The target is a DUF1801 domain-containing protein from Alphaproteobacteria. The site lies mainly on its N-terminal helix and a second helix from much later in the chain, with a loop at the edge. The binder is a nanobody, followed here through a ranked series of variants. Every structure and outcome below is predicted by a structural model, so the effects are plausible but have not been measured.

The target sequence: MEARELIFATAAVTPGVGPLAETLKWGEPAYLTMASRSGSTVRLGRVGDDPRGAVLFNCRTTLVGSFRAHFADALAFAGNRAILLDGSAPLPTSALSLCLRMALTYHRRDGRAGRARPGADAPGS

The starting nanobody: ELQLVESGGGLVQAGGSLTVSCAASGFTFGDYFMGWSRQAPGKERELVAYILRRGTTVTEDTVKGRFTISRDNAKNTLYLQMNSLKPEDTAMYYCARADIEGSKIDYWGQGTQVTVSG

In silico complex, binder last:
């Protein structure tokens, strides 16, 4: 519940993201930047048998690698796809909100890209 | 009758502290995530902090460690505690409310002026 609200709030406050579409994929919520196409899909779910919830990202992106590089001391990770959430602890909202902004602007994360296009890397200059 | 009325702005010296408040009415305050935006002269309005319905807060990097957002749902009041103020914090500060789905910010108050002399 609170992670869902943070996802929507992050989209609402991040320029260029616009409204999210919420849908179910394999019974788990997925959040898509369908209107803006600014980012990569964010999901809520679990990883295997881990009892913790997770925020899930497309494993073919550089996202979790980047998150691990910046937030190793603040966040727990699983593989190349997940931030793990301990339901007994407060959300790590500072680190998590930044990770969500990176995901929701993934196609615009390179400063040289200018404007992101679906599925394309930014050209030079 | 939806109203967001900010107060507590004023002139403060650099390094000082100030609390601004937002009195909310005309809606069920606890059902909405809320935030503080600011607009400095000649600049775009920017959100500096927001607070979710259950009290989780996010504070923007430019004010992280200096500003603290909070809410009192019993008093229908949103707060922004601003410490270690800098001249670049000079701006009109606006209370902001998201829509019920939390998908966009849909309402702002008239603002309260904060001026930091340095």

Residues are numbered sequentially along each chain, without an antibody numbering scheme. At the start, the nanobody's CDR2 region supplies most of the interface and touches both target helices. Phe33 in CDR1 and Leu47 in the framework add packing on the N-terminal helix, while framework Glu60 forms a salt bridge with target Arg101. Each variant is compared with the working design, which is the highest-ranked sequence so far.

What does Ser103Val do in the binder's CDR3?

Result: The variant ranks worse than the start. Ser103 only grazes target Ala12, yet with valine the nanobody has no reliable predicted placement. The substitution trades a small polar side chain for a branched, nonpolar one, but so slight a contact does not explain the loss.

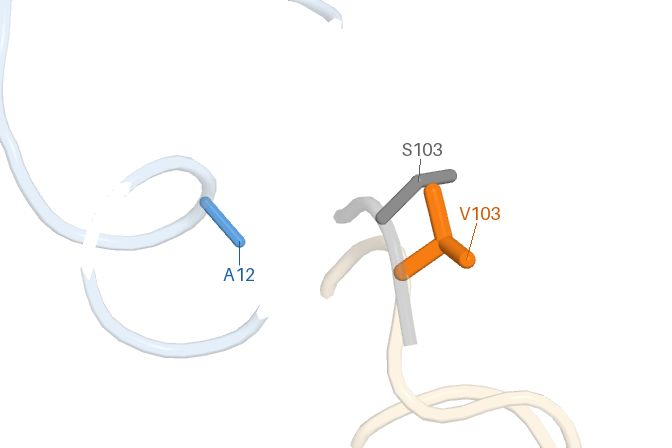
Ser103Val beside target Ala12, with the old side chain in gray, the new one in orange and the target in blue. These views use one predicted model apiece and draw its polar contacts as dashes; only those that persist from model to model count as bonds in the text.

How does Val58Gln fare in CDR2?

Result: It ranks worse. Val58 rests against target Ser97 on the second helix, and with glutamine the docking becomes uncertain. A longer, polar side chain probably fits this spot less well than a compact, nonpolar one.

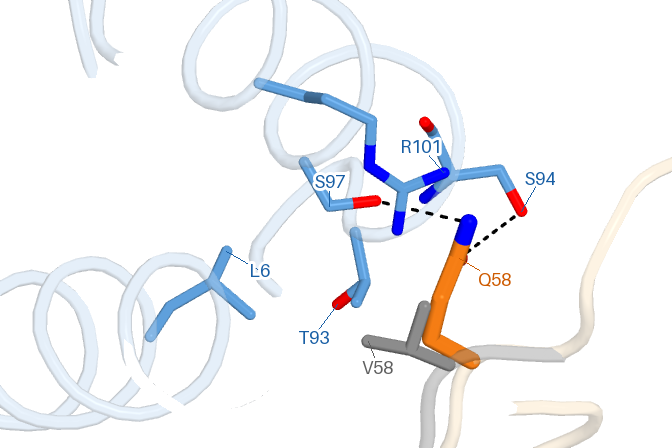
Val58Gln with target Leu6, Thr93, Ser94, Ser97 and Arg101.

What happens with Tyr50Arg, also in CDR2?

Result: This substitution ranks worse. Tyr50 covers target Ala9 and Val13, a hydrophobic patch on the N-terminal helix, whereas arginine yields no convincing complex. A flexible, charged chain is likely a poor substitute for the ring on that surface.

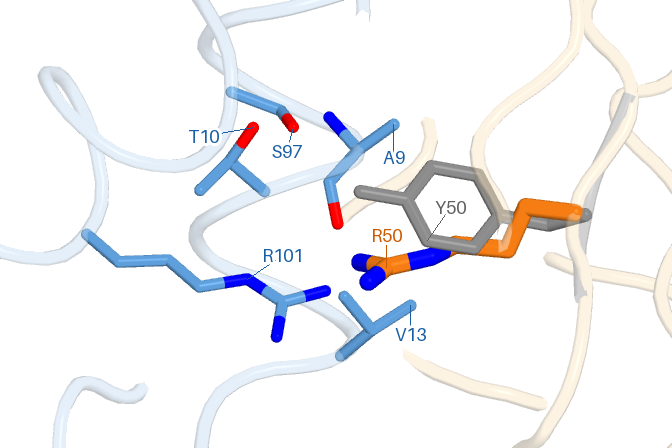
Tyr50Arg laid onto the earlier design's pose, with target Ala9, Thr10, Val13, Ser97 and Arg101.

What comes of reversing a CDR2 charge with Arg54Asp?

Result: The reversal ranks worse. Arg54 lies against target Met1, and the aspartate variant cannot be placed with confidence. This end of the target carries Glu2 and Glu5, so an added negative charge may be repelled.

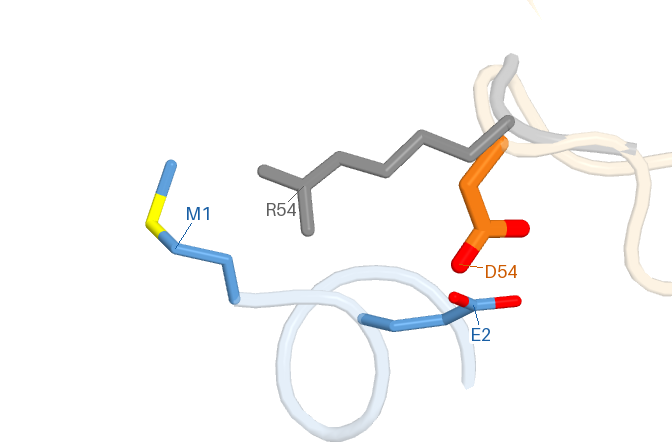
Arg54Asp laid onto the earlier design's pose, with target Met1 and Glu2.

Does Leu52Ile, a change of shape in CDR2, make a difference?

Result: Isoleucine ranks worse, so the start remains the working design. Leu52 nestles against target Glu5 and Leu6, while its isomer leaves the binding mode unresolved. Both are hydrophobic and equal in size, which suggests that branching next to the backbone spoils the fit.

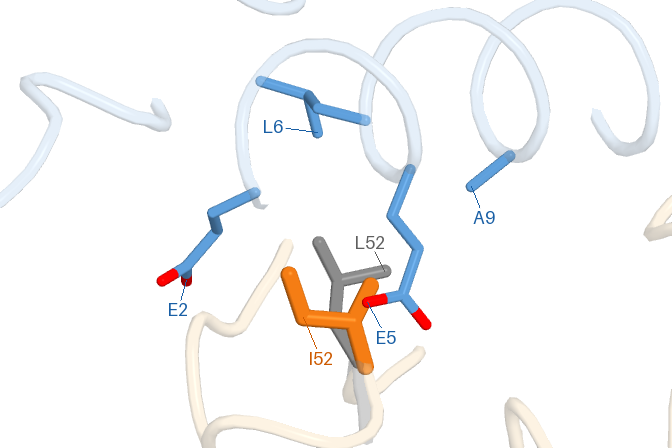
Leu52Ile laid onto the earlier design's pose, with target Glu2, Glu5, Leu6 and Ala9.

Where does Thr57Tyr in CDR2 land?

Result: It ranks better and becomes the working design. Both residues hydrogen-bond to target Thr93 through their backbone, so that contact survives the new side chain. Elsewhere, binder Phe33 gains packing against target Glu5 and Phe8, and binder Tyr50 gains a hydrogen bond to target Thr10. Binder Arg53 loses its packing and backbone hydrogen bond with target Glu5. The benefit may therefore be indirect, arising from how the nanobody sits on the N-terminal helix.

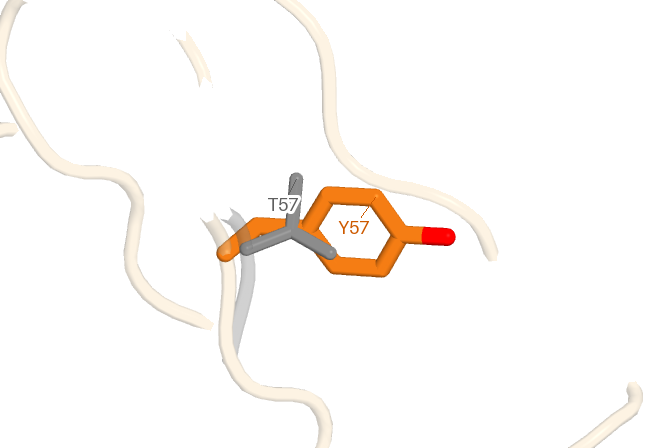
Thr57Tyr, with no target residue close enough to be drawn.

What is the effect of Asp99Ser in CDR3?

Result: Serine ranks better and is carried forward with Tyr57. Asp99 has no lasting contact with the target, and Ser99 only brushes target Ala12. Removing a charge near the interface could lower the cost of shedding water, though the contacts alone do not account for the gain.

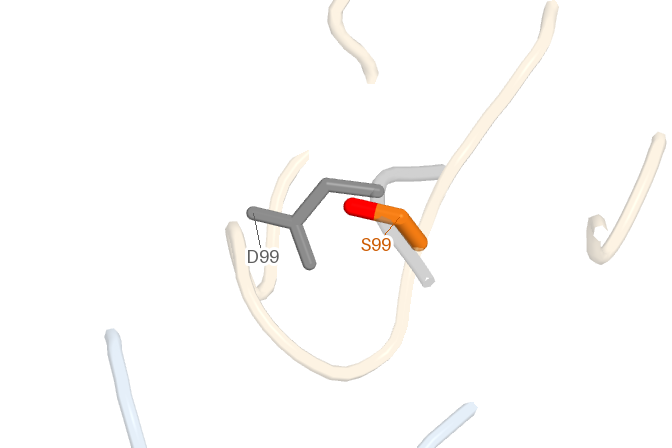
Asp99Ser, with no target residue near enough to show.

How does Thr56Tyr in CDR2 compare?

Result: The variant ranks far worse. Thr56 hydrogen-bonds to target Glu2, and with tyrosine no dependable arrangement emerges. Tyrosine also has a hydroxyl, but holds it at the end of a bulky ring, probably too far out to serve the same partner.

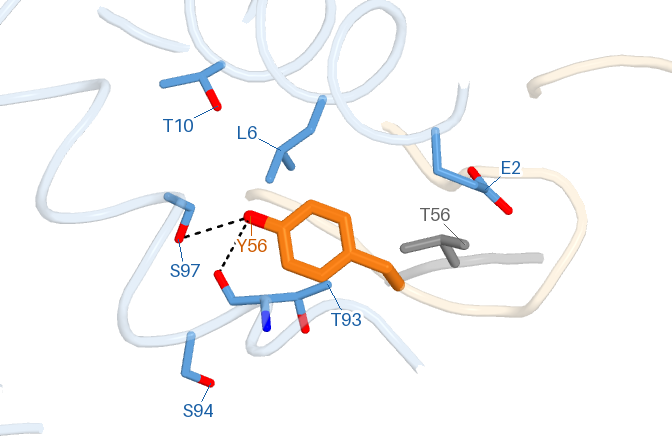
Thr56Tyr with target Glu2, Leu6, Thr10, Thr93, Ser94 and Ser97.

What about Lys104Leu in CDR3?

Result: It ranks about the same, and the working design keeps lysine. Both side chains skim target Ala12. Leucine adds a light touch on target Pro19, while binder Ser103 loses its packing against target Gly18. These small changes may simply offset each other.

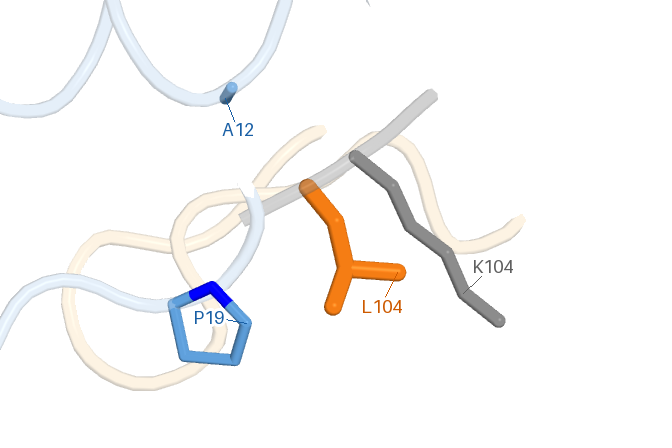
Lys104Leu with target Ala12 and Pro19.

What happens when Tyr50Phe removes a hydroxyl from CDR2?

Result: Phenylalanine ranks far worse. In the working design, Tyr50 lies across target Ala9, Thr10 and Val13 and hydrogen-bonds to Thr10. Without the hydroxyl, the nanobody's position becomes uncertain. An aromatic ring alone seems insufficient, although this does not establish that the bond to Thr10 is the reason.

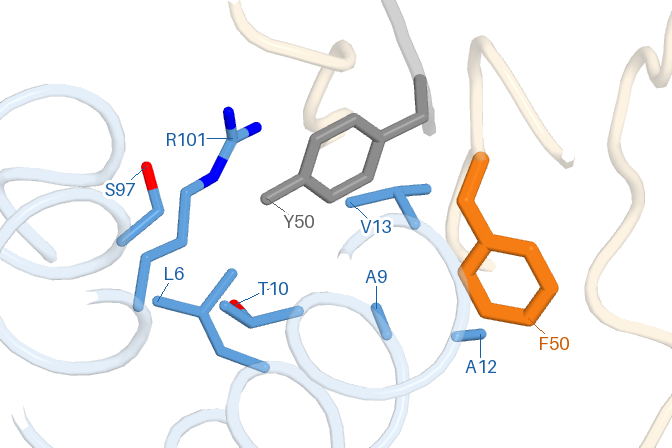
Tyr50Phe among target residues including Ala9, Thr10 and Val13.

And if Tyr50Ala trims the same side chain to a methyl group?

Result: This variant ranks worse. Ala50 makes only faint contact with target Ala9 and Val13, and the nanobody shifts. Binder Leu47, Arg53 and Val58 gain packing against target Ala12, Glu5 and Ala9, respectively. On the second helix, target Thr93 loses its hydrogen bond to the binder's Tyr57 backbone, Ser97 loses binder Val58, and Arg101 loses its salt bridge to binder Glu60. Tyrosine thus appears to help hold the nanobody where it can reach both helices.

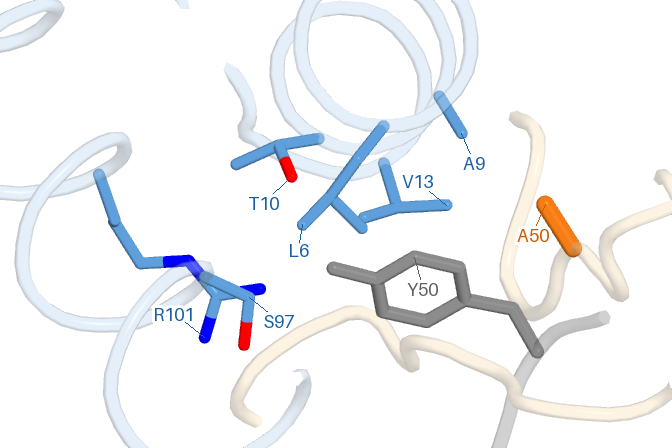
Tyr50Ala with target Leu6, Ala9, Thr10, Val13, Ser97 and Arg101.

How does a branched side chain, Tyr50Val, do here?

Result: It ranks far worse than the working design. Tyrosine's packing and hydrogen bond give way to a complex with no trustworthy geometry. Valine is hydrophobic like the target's Ala9 and Val13, but presumably lacks the reach and polar tip that suit this position.

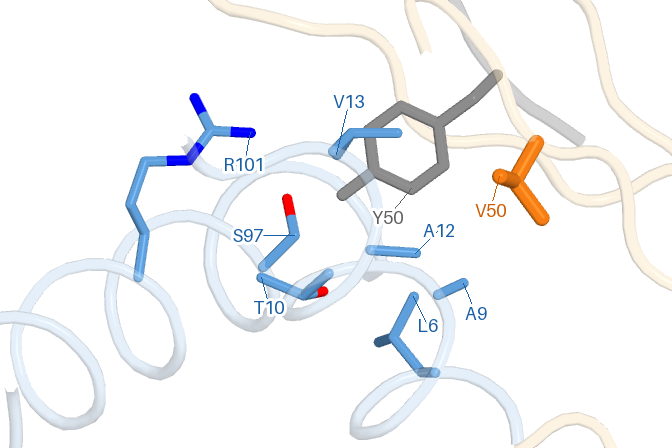
Tyr50Val among target residues including Ala9, Thr10, Ala12 and Val13.

What does Tyr50Thr, with a hydroxyl on a short side chain, give?

Result: Threonine also ranks far worse, and Tyr50 stays. No clear docking replaces tyrosine's contacts with target Ala9, Thr10 and Val13. Taken together, the substitutions suggest that ring and hydroxyl are needed in combination. The contacts leave open why alanine costs less than phenylalanine, valine or threonine.

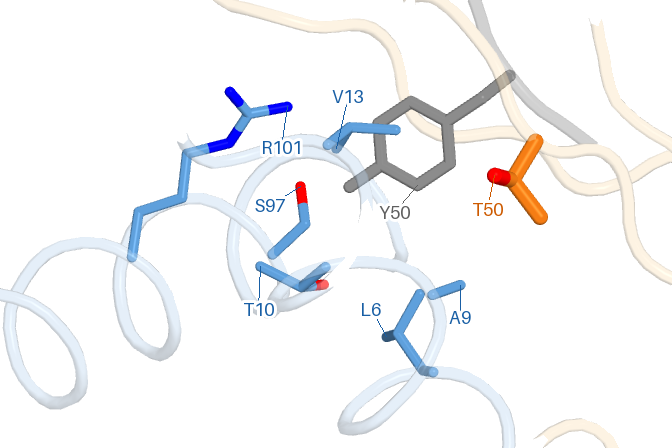
Tyr50Thr with target Leu6, Ala9, Thr10, Val13, Ser97 and Arg101.

Does it matter if Val58Thr exchanges a CDR2 methyl for a hydroxyl?

Result: The exchange ranks far worse. Val58 sits against target Ser97, and with threonine the prediction no longer settles on a binding mode. The two side chains have nearly the same shape, so polarity is the likely problem, in keeping with the glutamine variant.

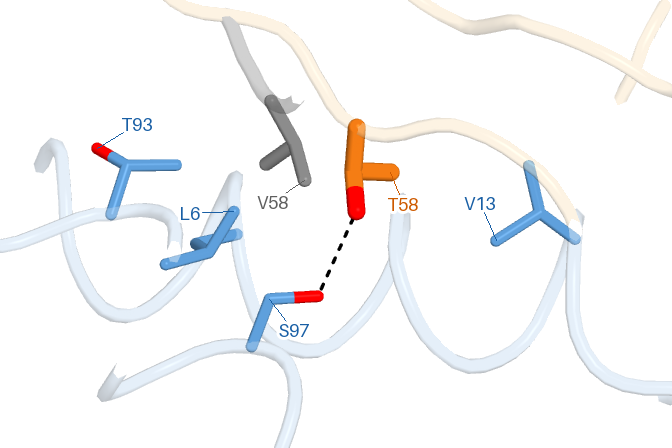
Val58Thr with target Leu6, Val13, Thr93 and Ser97.

What follows from Gly102Arg in CDR3?

Result: Arginine ranks better and joins Tyr57 and Ser99 in the working design. Gly102 makes no consistent target contact, and Arg102 just reaches target Pro19. Replacing glycine may restrain CDR3, but that is a guess the contacts cannot confirm. Binder Tyr50 also loses its hydrogen bond to target Thr10, so a design can rank well without that bond.

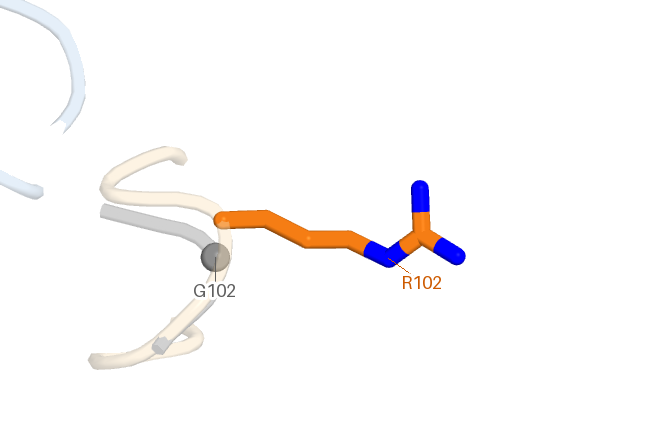
Gly102Arg, with no target residue within drawing distance.

How does Ser103Ile fare at the neighboring CDR3 position?

Result: It ranks far worse, and serine is retained. In the working design, Ser103 hydrogen-bonds to the backbone of target Gly18 and fits against Gly18 and Pro19. Isoleucine keeps that packing and extends it to target Phe8, Ala11 and Ala12, while binder Tyr50 regains its packing and hydrogen bond with target Thr10. Isoleucine's side chain cannot bond to the loop, however, and the broader contact does not rescue the variant. Since valine also ranks worse here, a small polar residue seems to suit this position better than a branched hydrophobic one.

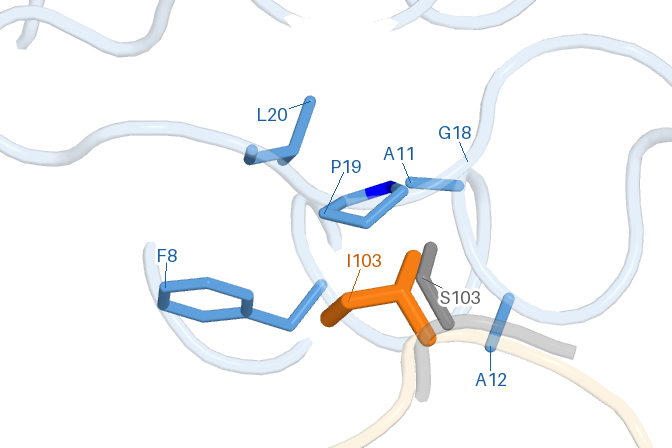
Ser103Ile with target Phe8, Ala11, Ala12, Gly18, Pro19 and Leu20.

The best design overall combines Thr57Tyr, Asp99Ser and Gly102Arg. It ranks far better than the start, and its interface is predicted with confidence.

Its sequence: ELQLVESGGGLVQAGGSLTVSCAASGFTFGDYFMGWSRQAPGKERELVAYILRRGTYVTEDTVKGRFTISRDNAKNTLYLQMNSLKPEDTAMYYCARASIERSKIDYWGQGTQVTVSG

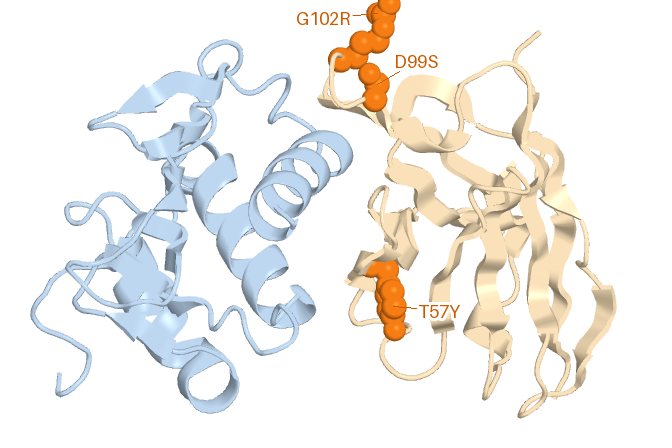
The whole final complex, with the target in pale blue, the binder in pale orange and the side chains that differ from the start as orange spheres.

The predictions favor a binder that spans both helices and reaches the adjoining loop. Along the N-terminal helix, binder Phe33, Leu47, Tyr50, Leu52 and Ile100 provide aromatic and aliphatic cover for target Glu5, Leu6, Phe8, Ala9 and Val13. Among the residues tried, tyrosine is preferred at binder position 50, leucine at 52, and nonpolar valine at 58, where it meets target Ser97.

Around that core, the favored design uses short hydroxyl side chains, with binder Thr56 bonding to target Glu2 and binder Ser103 to the backbone of target Gly18. Salt bridges join binder Arg53 to target Glu5, despite the like charge of target Arg4 nearby, and binder Glu60 to target Arg101.

On the binder, the predictions argue against replacing Tyr50, moving the branch at 52, or putting a negative charge at 54, a bulky ring at 56, a polar residue at 58 or a branched hydrophobic one at 103. They favor keeping the close contacts intact and adding Tyr57, Ser99 and Arg102, whose side chains have little direct contact with the target.